# Reshaping a minibinder for an AraC effector-binding domain

The target is an AraC effector-binding domain-containing protein from Spirochaetota, possibly one domain of it: MEPLKYSVEVKDLPSLTVAYARHVGPYNQINEAFVRLYRWADPRSLIGAETLHLATYHDDPDVTPTDKLRSSACISVPEGTVVDGDLGLMIIPGGTFAVGHFEIAVEQFGDAWNALMGEWLPSSGYQPDDRMCYEVYLNDHKKHPEKKFIVDICEPVRPL

The starting design is a 78-residue minibinder: RVEEIRRVVLEVLREEFPDGEFEVEVRPRPFGGYLARVTVRLNGKEVTLMMYLKNEPLEEIEHYVRYYARRYFRRKLQ

Modelled complex:
Amino acid sequence: MEPLKYSVEVKDLPSLTVAYARHVGPYNQINEAFVRLYRWADPRSLIGAETLHLATYHDDPDVTPTDKLRSSACISVPEGTVVDGDLGLMIIPGGTFAVGHFEIAVEQFGDAWNALMGEWLPSSGYQPDDRMCYEVYLNDHKKHPEKKFIVDICEPVRPL
Amino acid sequence: RVEEIRRVVLEVLREEFPDGEFEVEVRPRPFGGYLARVTVRLNGKEVTLMMYLKNEPLEEIEHYVRYYARRYFRRKLQ
């Protein structure tokens, strides 16, 4: 298997206010939550060029049954945004993150996380921090010639 | 698996710091591997490190933990 091509930048990221739709079930089925989120957001003019599109993951697959795993499809929204229905609002804490930049097929997300956590992190001078990690989607993969995701994987870190 | 990893981490720490006291918590991560919170108390000092441990044979985990014991904990606990 060829190694993934990626780059990593350590930088301070802002706290984000996000509107989210919760997904319960296999993590690879989170797209259904994005559909619900966008259906809510689009009529409210909440999607623009500056909007971040991201996913957060909340449960450990080794101890939580697959059909009960929780994840959230998220978009960044202005402070003060009001949500309704079954949508939620939360703040993702900011701070120092290792940001891995990847161009990958859908089946390679696990490999990408393993590269960041298992290949880059050990010699980086950083340790993981106990804050929320997330994926930021930079393109619409359906429009990519090879249907690839251009994604930033954001792992919270602090210095060794 | 978590218990095996915890045991190996503790065994390495006991070998490298015979007079130390240790706390080791290990949990799996959502996308593979494990996060270990490792605390070493020695000579009146306490140092905690959060370590990412790959899901690999215990021998490889042992080598990784020993590296940090010698390169990180010894410097911090002097």

The target site combines a helical face (W113, N114, M117, G118), an acidic loop beside Y57 (D59, D60, D62), the stretch from Q127 to D130, and E155 and L160. The binder meets it with three strands, their loops and its second helix. All structures and binding effects here, however believable, are computed rather than measured.

Each round is compared with the working design, the best so far. Substitutions always belong to the binder.

## Round 1: R14->S/F31->Y/L35->K

What comes of a serine, a tyrosine and a lysine?

Result: The variant is predicted to bind worse. Binder F31, in a loop, lies against target Y57 and W113; tyrosine keeps both, reaches F109 and G110, and hydrogen-bonds to E135. However, binder K35 only grazes target P128, where leucine packed, and binder R27 loses its salt bridge to target D130. These losses may outweigh the gains. Position 14 has no steady contact either way.

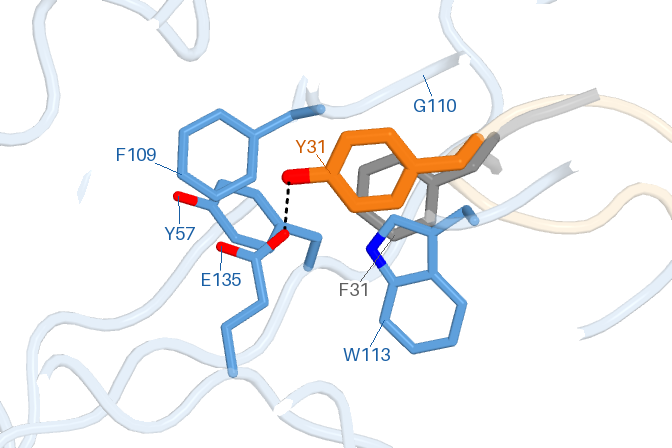
F31->Y near target Y57, W113 and E135, with the old side chain gray, the new one orange and target residues blue. In every panel, a dashed line is a polar contact in that particular model; the discussion ignores those that don't recur across predictions.

## Round 2: R14->S/F31->Y/L35->K/E60->Q

Does neutralizing a binder glutamate alter the same combination?

Result: This version also scores below the working design. Its placement is now uncertain, although binder E60, in the second helix, has no steady contact to lose. The contacts do not explain the difference.

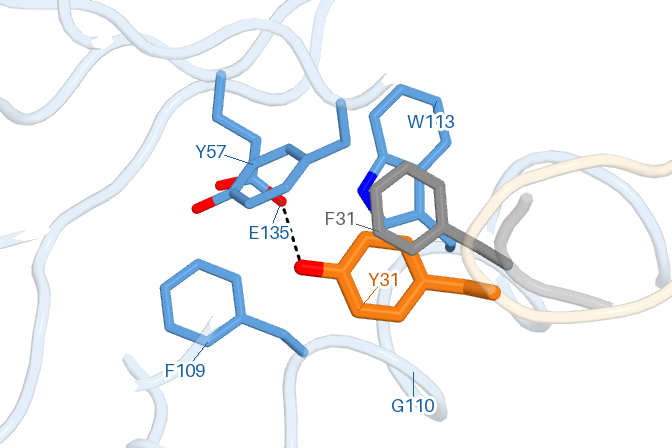
F31->Y with target Y57, F109, W113 and E135.

## Round 3: F31->L/L49->F/K54->E

What if ring and aliphatic side chains swap while a charge reverses?

Result: Predicted binding is far worse, with no reliable placement. The changes disturb binder F31 at target Y57 and W113, binder L49 at target Q127, and binder K54 at target G118. Any could be responsible.

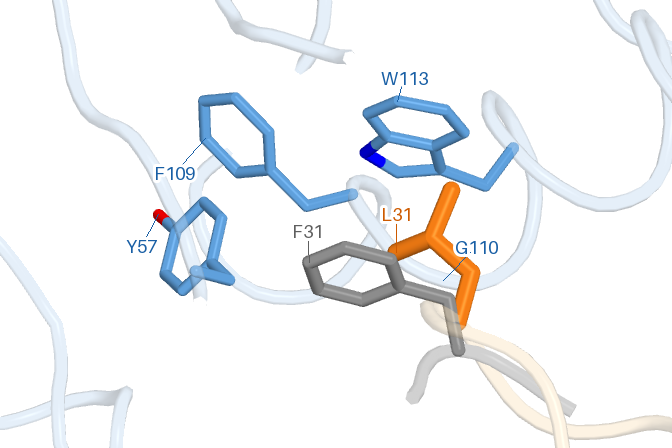
F31->L, overlaid on the earlier pose, near target Y57 and W113.

## Round 4: R37->E/Y52->F/Y64->F/Y68->F

How do three hydroxyl removals and a charge reversal fare?

Result: They are expected to hurt greatly, and no dependable complex emerges. Binder F68 cannot make tyrosine's hydrogen bond to the target P122 backbone, and binder E37 brings an acid near target D130. The effects of altering binder Y52, on target M117 and G118, and the peripheral Y64 cannot be separated out.

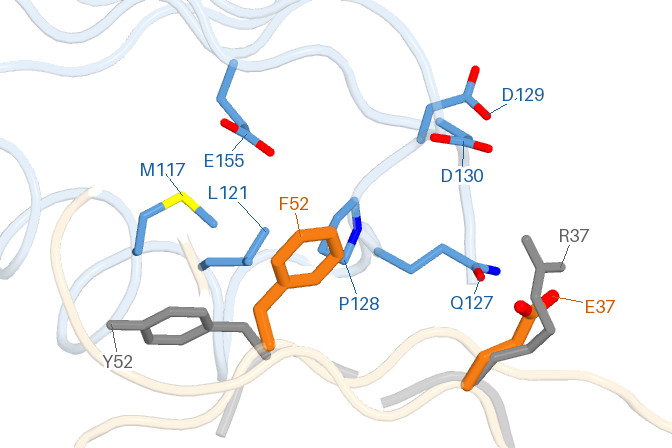
Y52->F and R37->E, overlaid on the earlier pose, near target M117 and D130.

## Round 5: P28->Y/R29->K/P30->H/Y52->V

What follows from rewriting the first strand's end and shrinking position 52?

Result: The variant scores far below the working design, its pose unresolved. Binder R29 pairs with target E155, and lysine keeps the charge with different geometry. Replacing two prolines may loosen the turn, while binder V52 offers target M117 less surface.

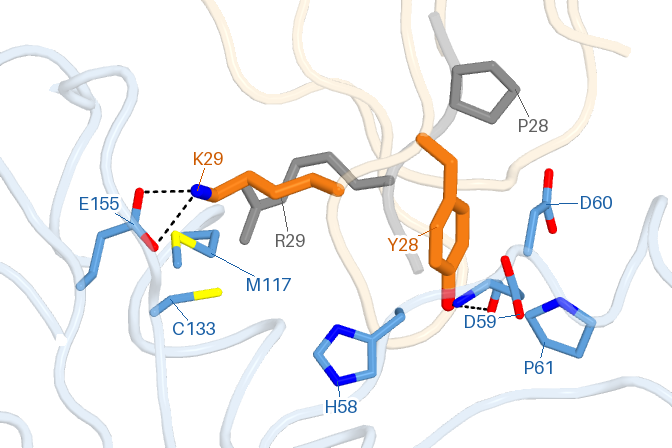
R29->K and P28->Y near target D60, M117 and E155.

## Round 6: R37->H/K54->R

What do two exchanges among basic residues do?

Result: The pair is far inferior by the score and has no trustworthy pose. Binder R37 only brushes target D130, while binder K54 rests on target G118. Arginine's broader tip might fit poorly there, but the contacts hardly explain so large a drop.

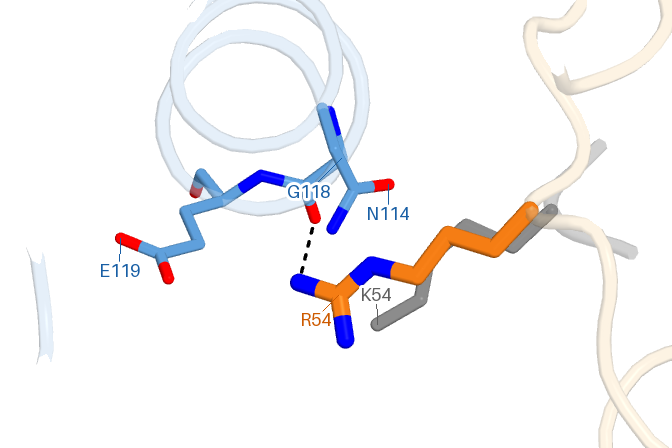
K54->R beside target N114, G118 and E119.

## Round 7: P28->Y/L49->S

How does a larger residue on one strand combine with a smaller one on another?

Result: It is predicted to bind much worse, with uncertain placement. Tyrosine may crowd target D60 and D62, where binder P28 sits, and serine lacks the surface binder L49 presents to target Q127.

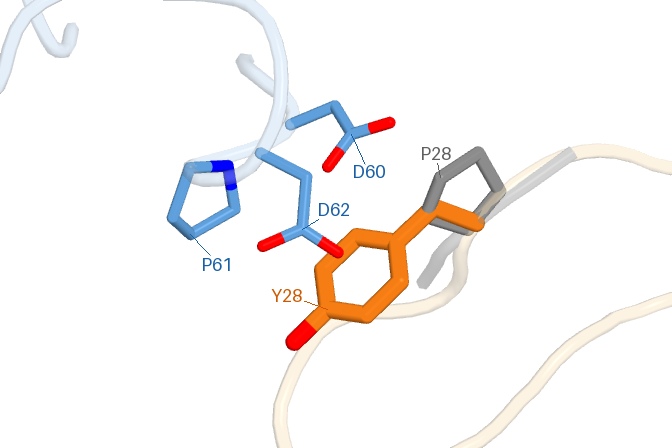
P28->Y, overlaid on the earlier pose, beside target D60, P61 and D62.

## Round 8: P30->S/F31->W/R37->M

What happens with a more flexible loop, a bigger ring and one less charge?

Result: The score falls far below the working design's, without a credible pose. Binder W31 may be too bulky beside target Y57 and W113. Binder P30 and R37 make only marginal contact, though proline may shape the loop.

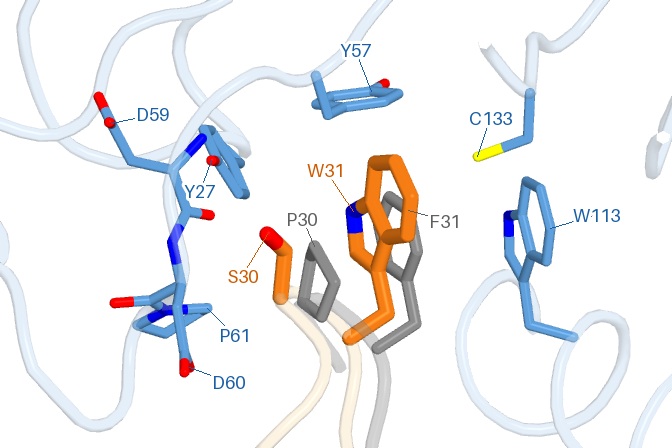
F31->W and P30->S, overlaid on the earlier pose, near target Y57, D59 and W113.

## Round 9: F31->V/L35->M/R37->E/Y64->E

How does the site respond to two hydrophobic swaps and two acids?

Result: The set is expected to hurt badly, and its placement is unclear. Binder E37 could repel target D130. Binder V31 and M35 reshape contacts with target W113 and P128 respectively, and binder E64 puts a charge near target P122.

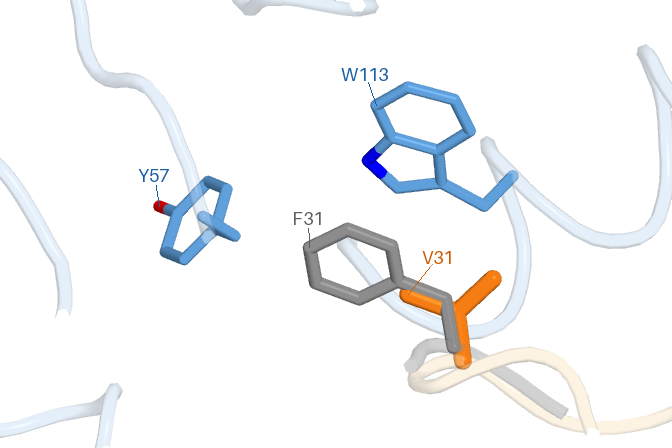
F31->V, overlaid on the earlier pose, with target Y57 and W113.

## Round 10: L35->F/R37->D/K54->D/Y64->M

What if two positive residues become aspartates while positions 35 and 64 also change?

Result: This variant is far inferior by the score, with no settled pose. Adding negative charge against an acidic site is a plausible cause, though binder F35 could also crowd target P128.

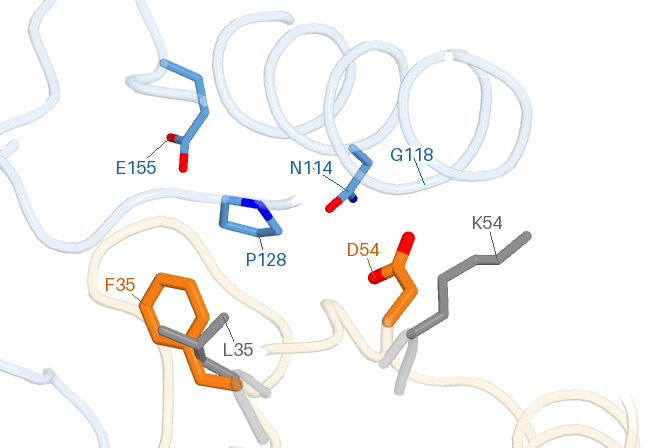
L35->F and K54->D, overlaid on the earlier pose, near target P128, N114 and G118.

## Round 11: P28->N/F31->M/Y72->W

What do an amide, a flexible hydrophobe and a larger ring bring?

Result: The variant is predicted to bind better and becomes the working design. Binder N28 hydrogen-bonds to target D60, which proline cannot do. Binder M31 retains target Y57 and W113, and binder W72, in the second helix, still meets target L160. Binder P30 gains packing on target D59, while binder Y52 leaves target G118. The new hydrogen bond may contribute, but no substitution is isolated.

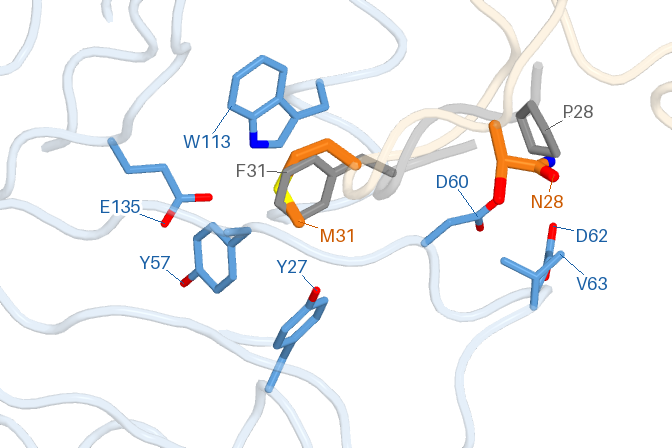
F31->M and P28->N near target Y57, W113 and D60.

## Round 12: R29->E/L49->F/Y68->K

What comes of reversing a strand charge while changing positions 49 and 68?

Result: Predicted binding is far worse and the pose unreliable. Binder E29 replaces a salt-bridge partner of target E155 with a like charge, a likely penalty. Binder Y68 also gives up the ring that lay on target L160.

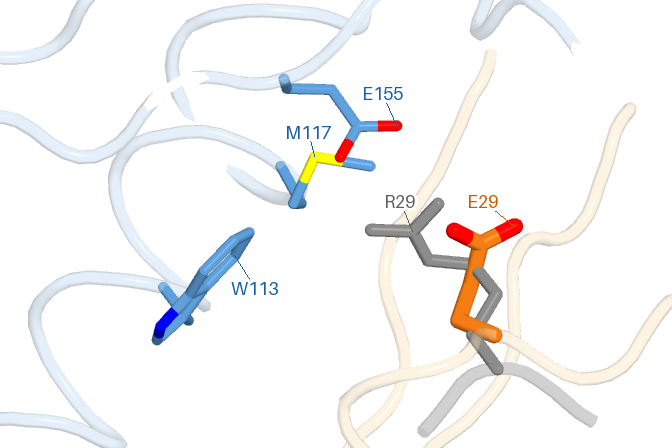
R29->E with target W113, M117 and E155.

## Round 13: P30->D/K54->E

How do acids in two binder loops fare?

Result: They score far below the working design, leaving placement in doubt. Binder P30 nestles against target Y57, H58 and D59, where aspartate could be repelled. Binder E54 cannot donate the hydrogen bond that lysine now makes to the target G118 backbone.

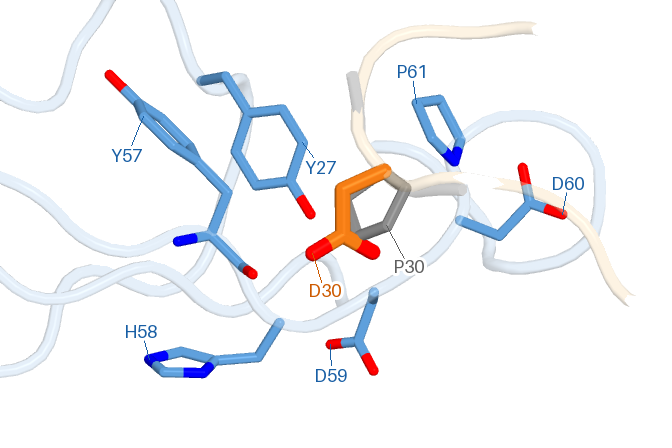
P30->D, overlaid on the earlier pose, beside target Y57, H58 and D59.

## Round 14: N28->P/R29->H/Y52->W/W72->H

What happens when proline returns alongside two histidines and a tryptophan?

Result: The combination is expected to hurt greatly and yields no convincing pose. It removes binder N28's hydrogen bond to target D60 and binder R29's salt bridge to target E155, and changes the rings on target M117 and L160. No single cause can be assigned.

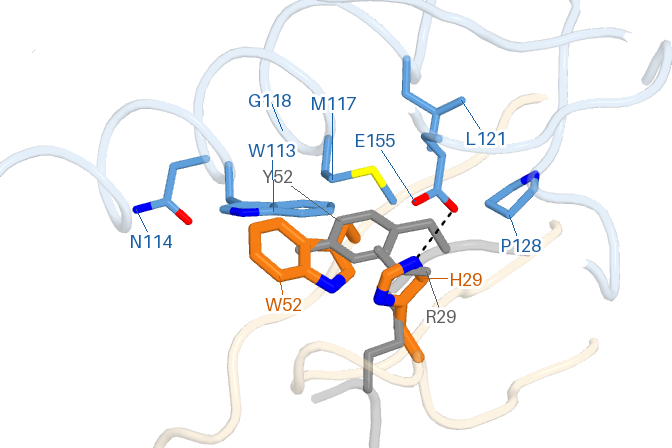
R29->H and Y52->W near target W113, M117 and E155.

## Round 15: M31->P/Y52->W

What does a stiffer loop do together with a wider ring?

Result: The pair is superior by the score and is carried forward. Binder P31 keeps target Y57 and W113, while binder W52 covers target G118 as well as M117. A flat ring can lie close to glycine, and proline may steady the loop.

Nearby, binder R29 trades packing on target M117 for a hydrogen bond to the target R131 backbone. Binder L49 shifts from target Q127 to L160, and binder N55 hydrogen-bonds to target D62, while binder N28 loses its bond to target D60.

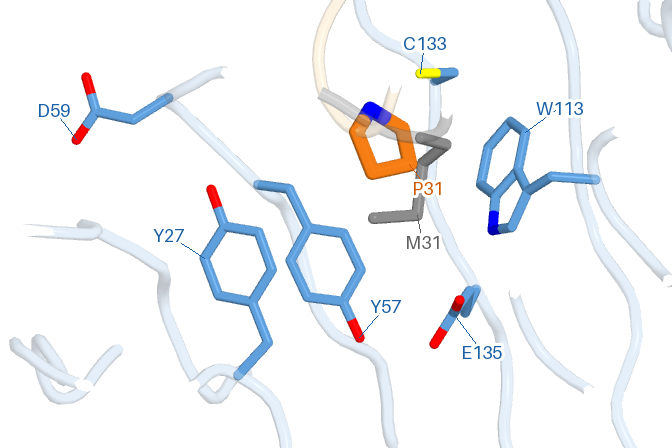
M31->P near target Y57, W113 and C133.

## Round 16: R27->S/G32->N/K54->L/Y64->S

What follows from removing two charges, replacing a glycine and trimming a ring?

Result: It is predicted to bind far worse, with no dependable pose. Serines cannot reproduce binder R27's salt bridge to target D130 or binder Y64's packing on target P122. Replacing binder G32 might also strain the turn; binder K54 by now only grazes target N114.

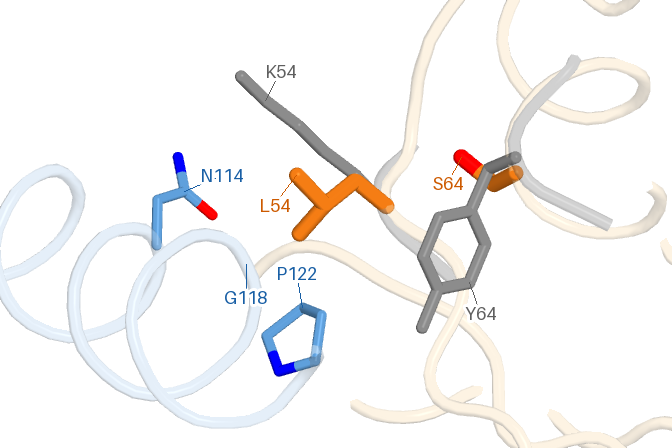
K54->L and Y64->S, overlaid on the earlier pose, near target N114, G118 and P122.

## Round 17: R27->Y/N28->M

How do two less polar residues fare on the first strand?

Result: They score far below the working design, and placement is doubtful. Binder Y27 cannot form the salt bridge to target D130, and binder M28 puts a greasy chain beside target D60. Both plausibly suit these acids poorly.

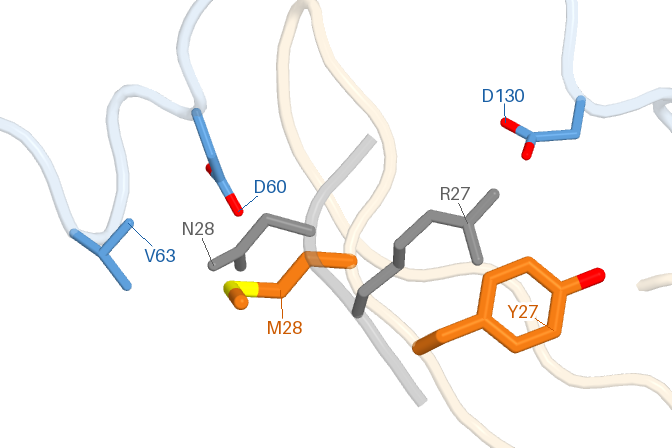
N28->M and R27->Y with target D60, V63 and D130.

## Round 18: Y34->F/R37->H/Y68->F

What is the effect of dropping two hydroxyls and an arginine?

Result: The score is essentially unchanged, and the working design stays. Binder position 37 loses the salt bridge it now makes to target D130, and binder position 34 loses a faint contact with target D62. Binder F68 sits more closely on target L160, perhaps compensating.

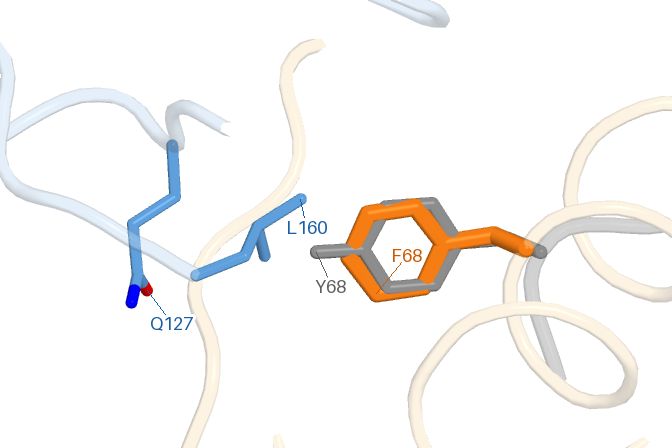
Y68->F with target Q127 and L160.

## Round 19: N28->P/R29->H/M50->R/W72->H

What happens when a third-strand arginine joins a proline and two histidines?

Result: The variant scores above the working design and replaces it. Binder R50 keeps the backbone hydrogen bond to target Q127 and the packing on P128, adding a salt bridge to D130 despite the nearby positive R158. Binder H29 lies against target W113 and M117 and hydrogen-bonds to E155 in place of the salt bridge.

Binder P28 still meets target D60, binder P31 shifts from target Y57 to C133, and binder Y34 hydrogen-bonds to target D62. Binder H72 and L49 largely leave target L160. The round 14 variant differs only in having M31 and M50, so P31, R50 or both appear to make this combination workable.

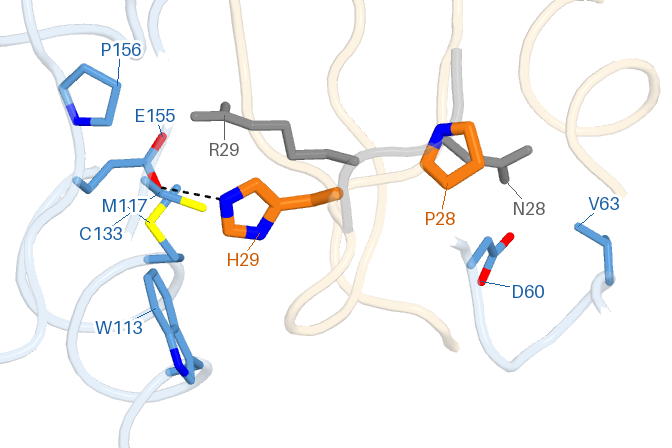
R29->H and N28->P near target W113, M117, E155 and D60.

## What this target wants from a binder

The round 19 design is the best overall, predicted to bind far better than the start, with a confidently modelled interface: RVEEIRRVVLEVLREEFPDGEFEVEVRPHPPGGYLARVTVRLNGKEVTLRMWLKNEPLEEIEHYVRYYARRHFRRKLQ

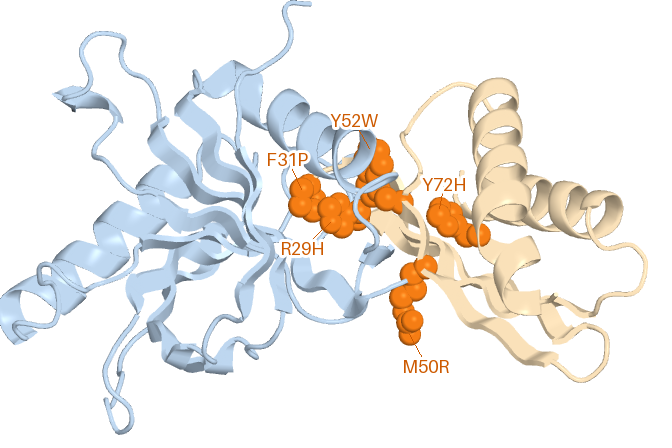
The final complex, target pale blue and binder pale orange, with side chains that differ from the start as orange spheres.

The predictions favor rings against the target's hydrophobic patch: binder W52 over target M117 and G118, binder P31 on target W113, and binder P30 on target Y57. Binder L35 supplies nonpolar cover for target P128, and binder position 50 makes a backbone hydrogen bond to target Q127.

They also favor positive or hydrogen-bonding partners for the target's acids: binder R50 for D130, binder H29 for E155, and binder Y34 and N55 for D62. Proline or asparagine at binder position 28 fits beside target D60, and binder K76 hydrogen-bonds to the target L160 backbone.

The predictions argue against acids at binder positions 29, 30, 37 and 54, bulky residues at 28, and replacing R27 or K54. Every such change comes with others, so these are patterns across combinations, and a substitution may fare differently with new neighbors.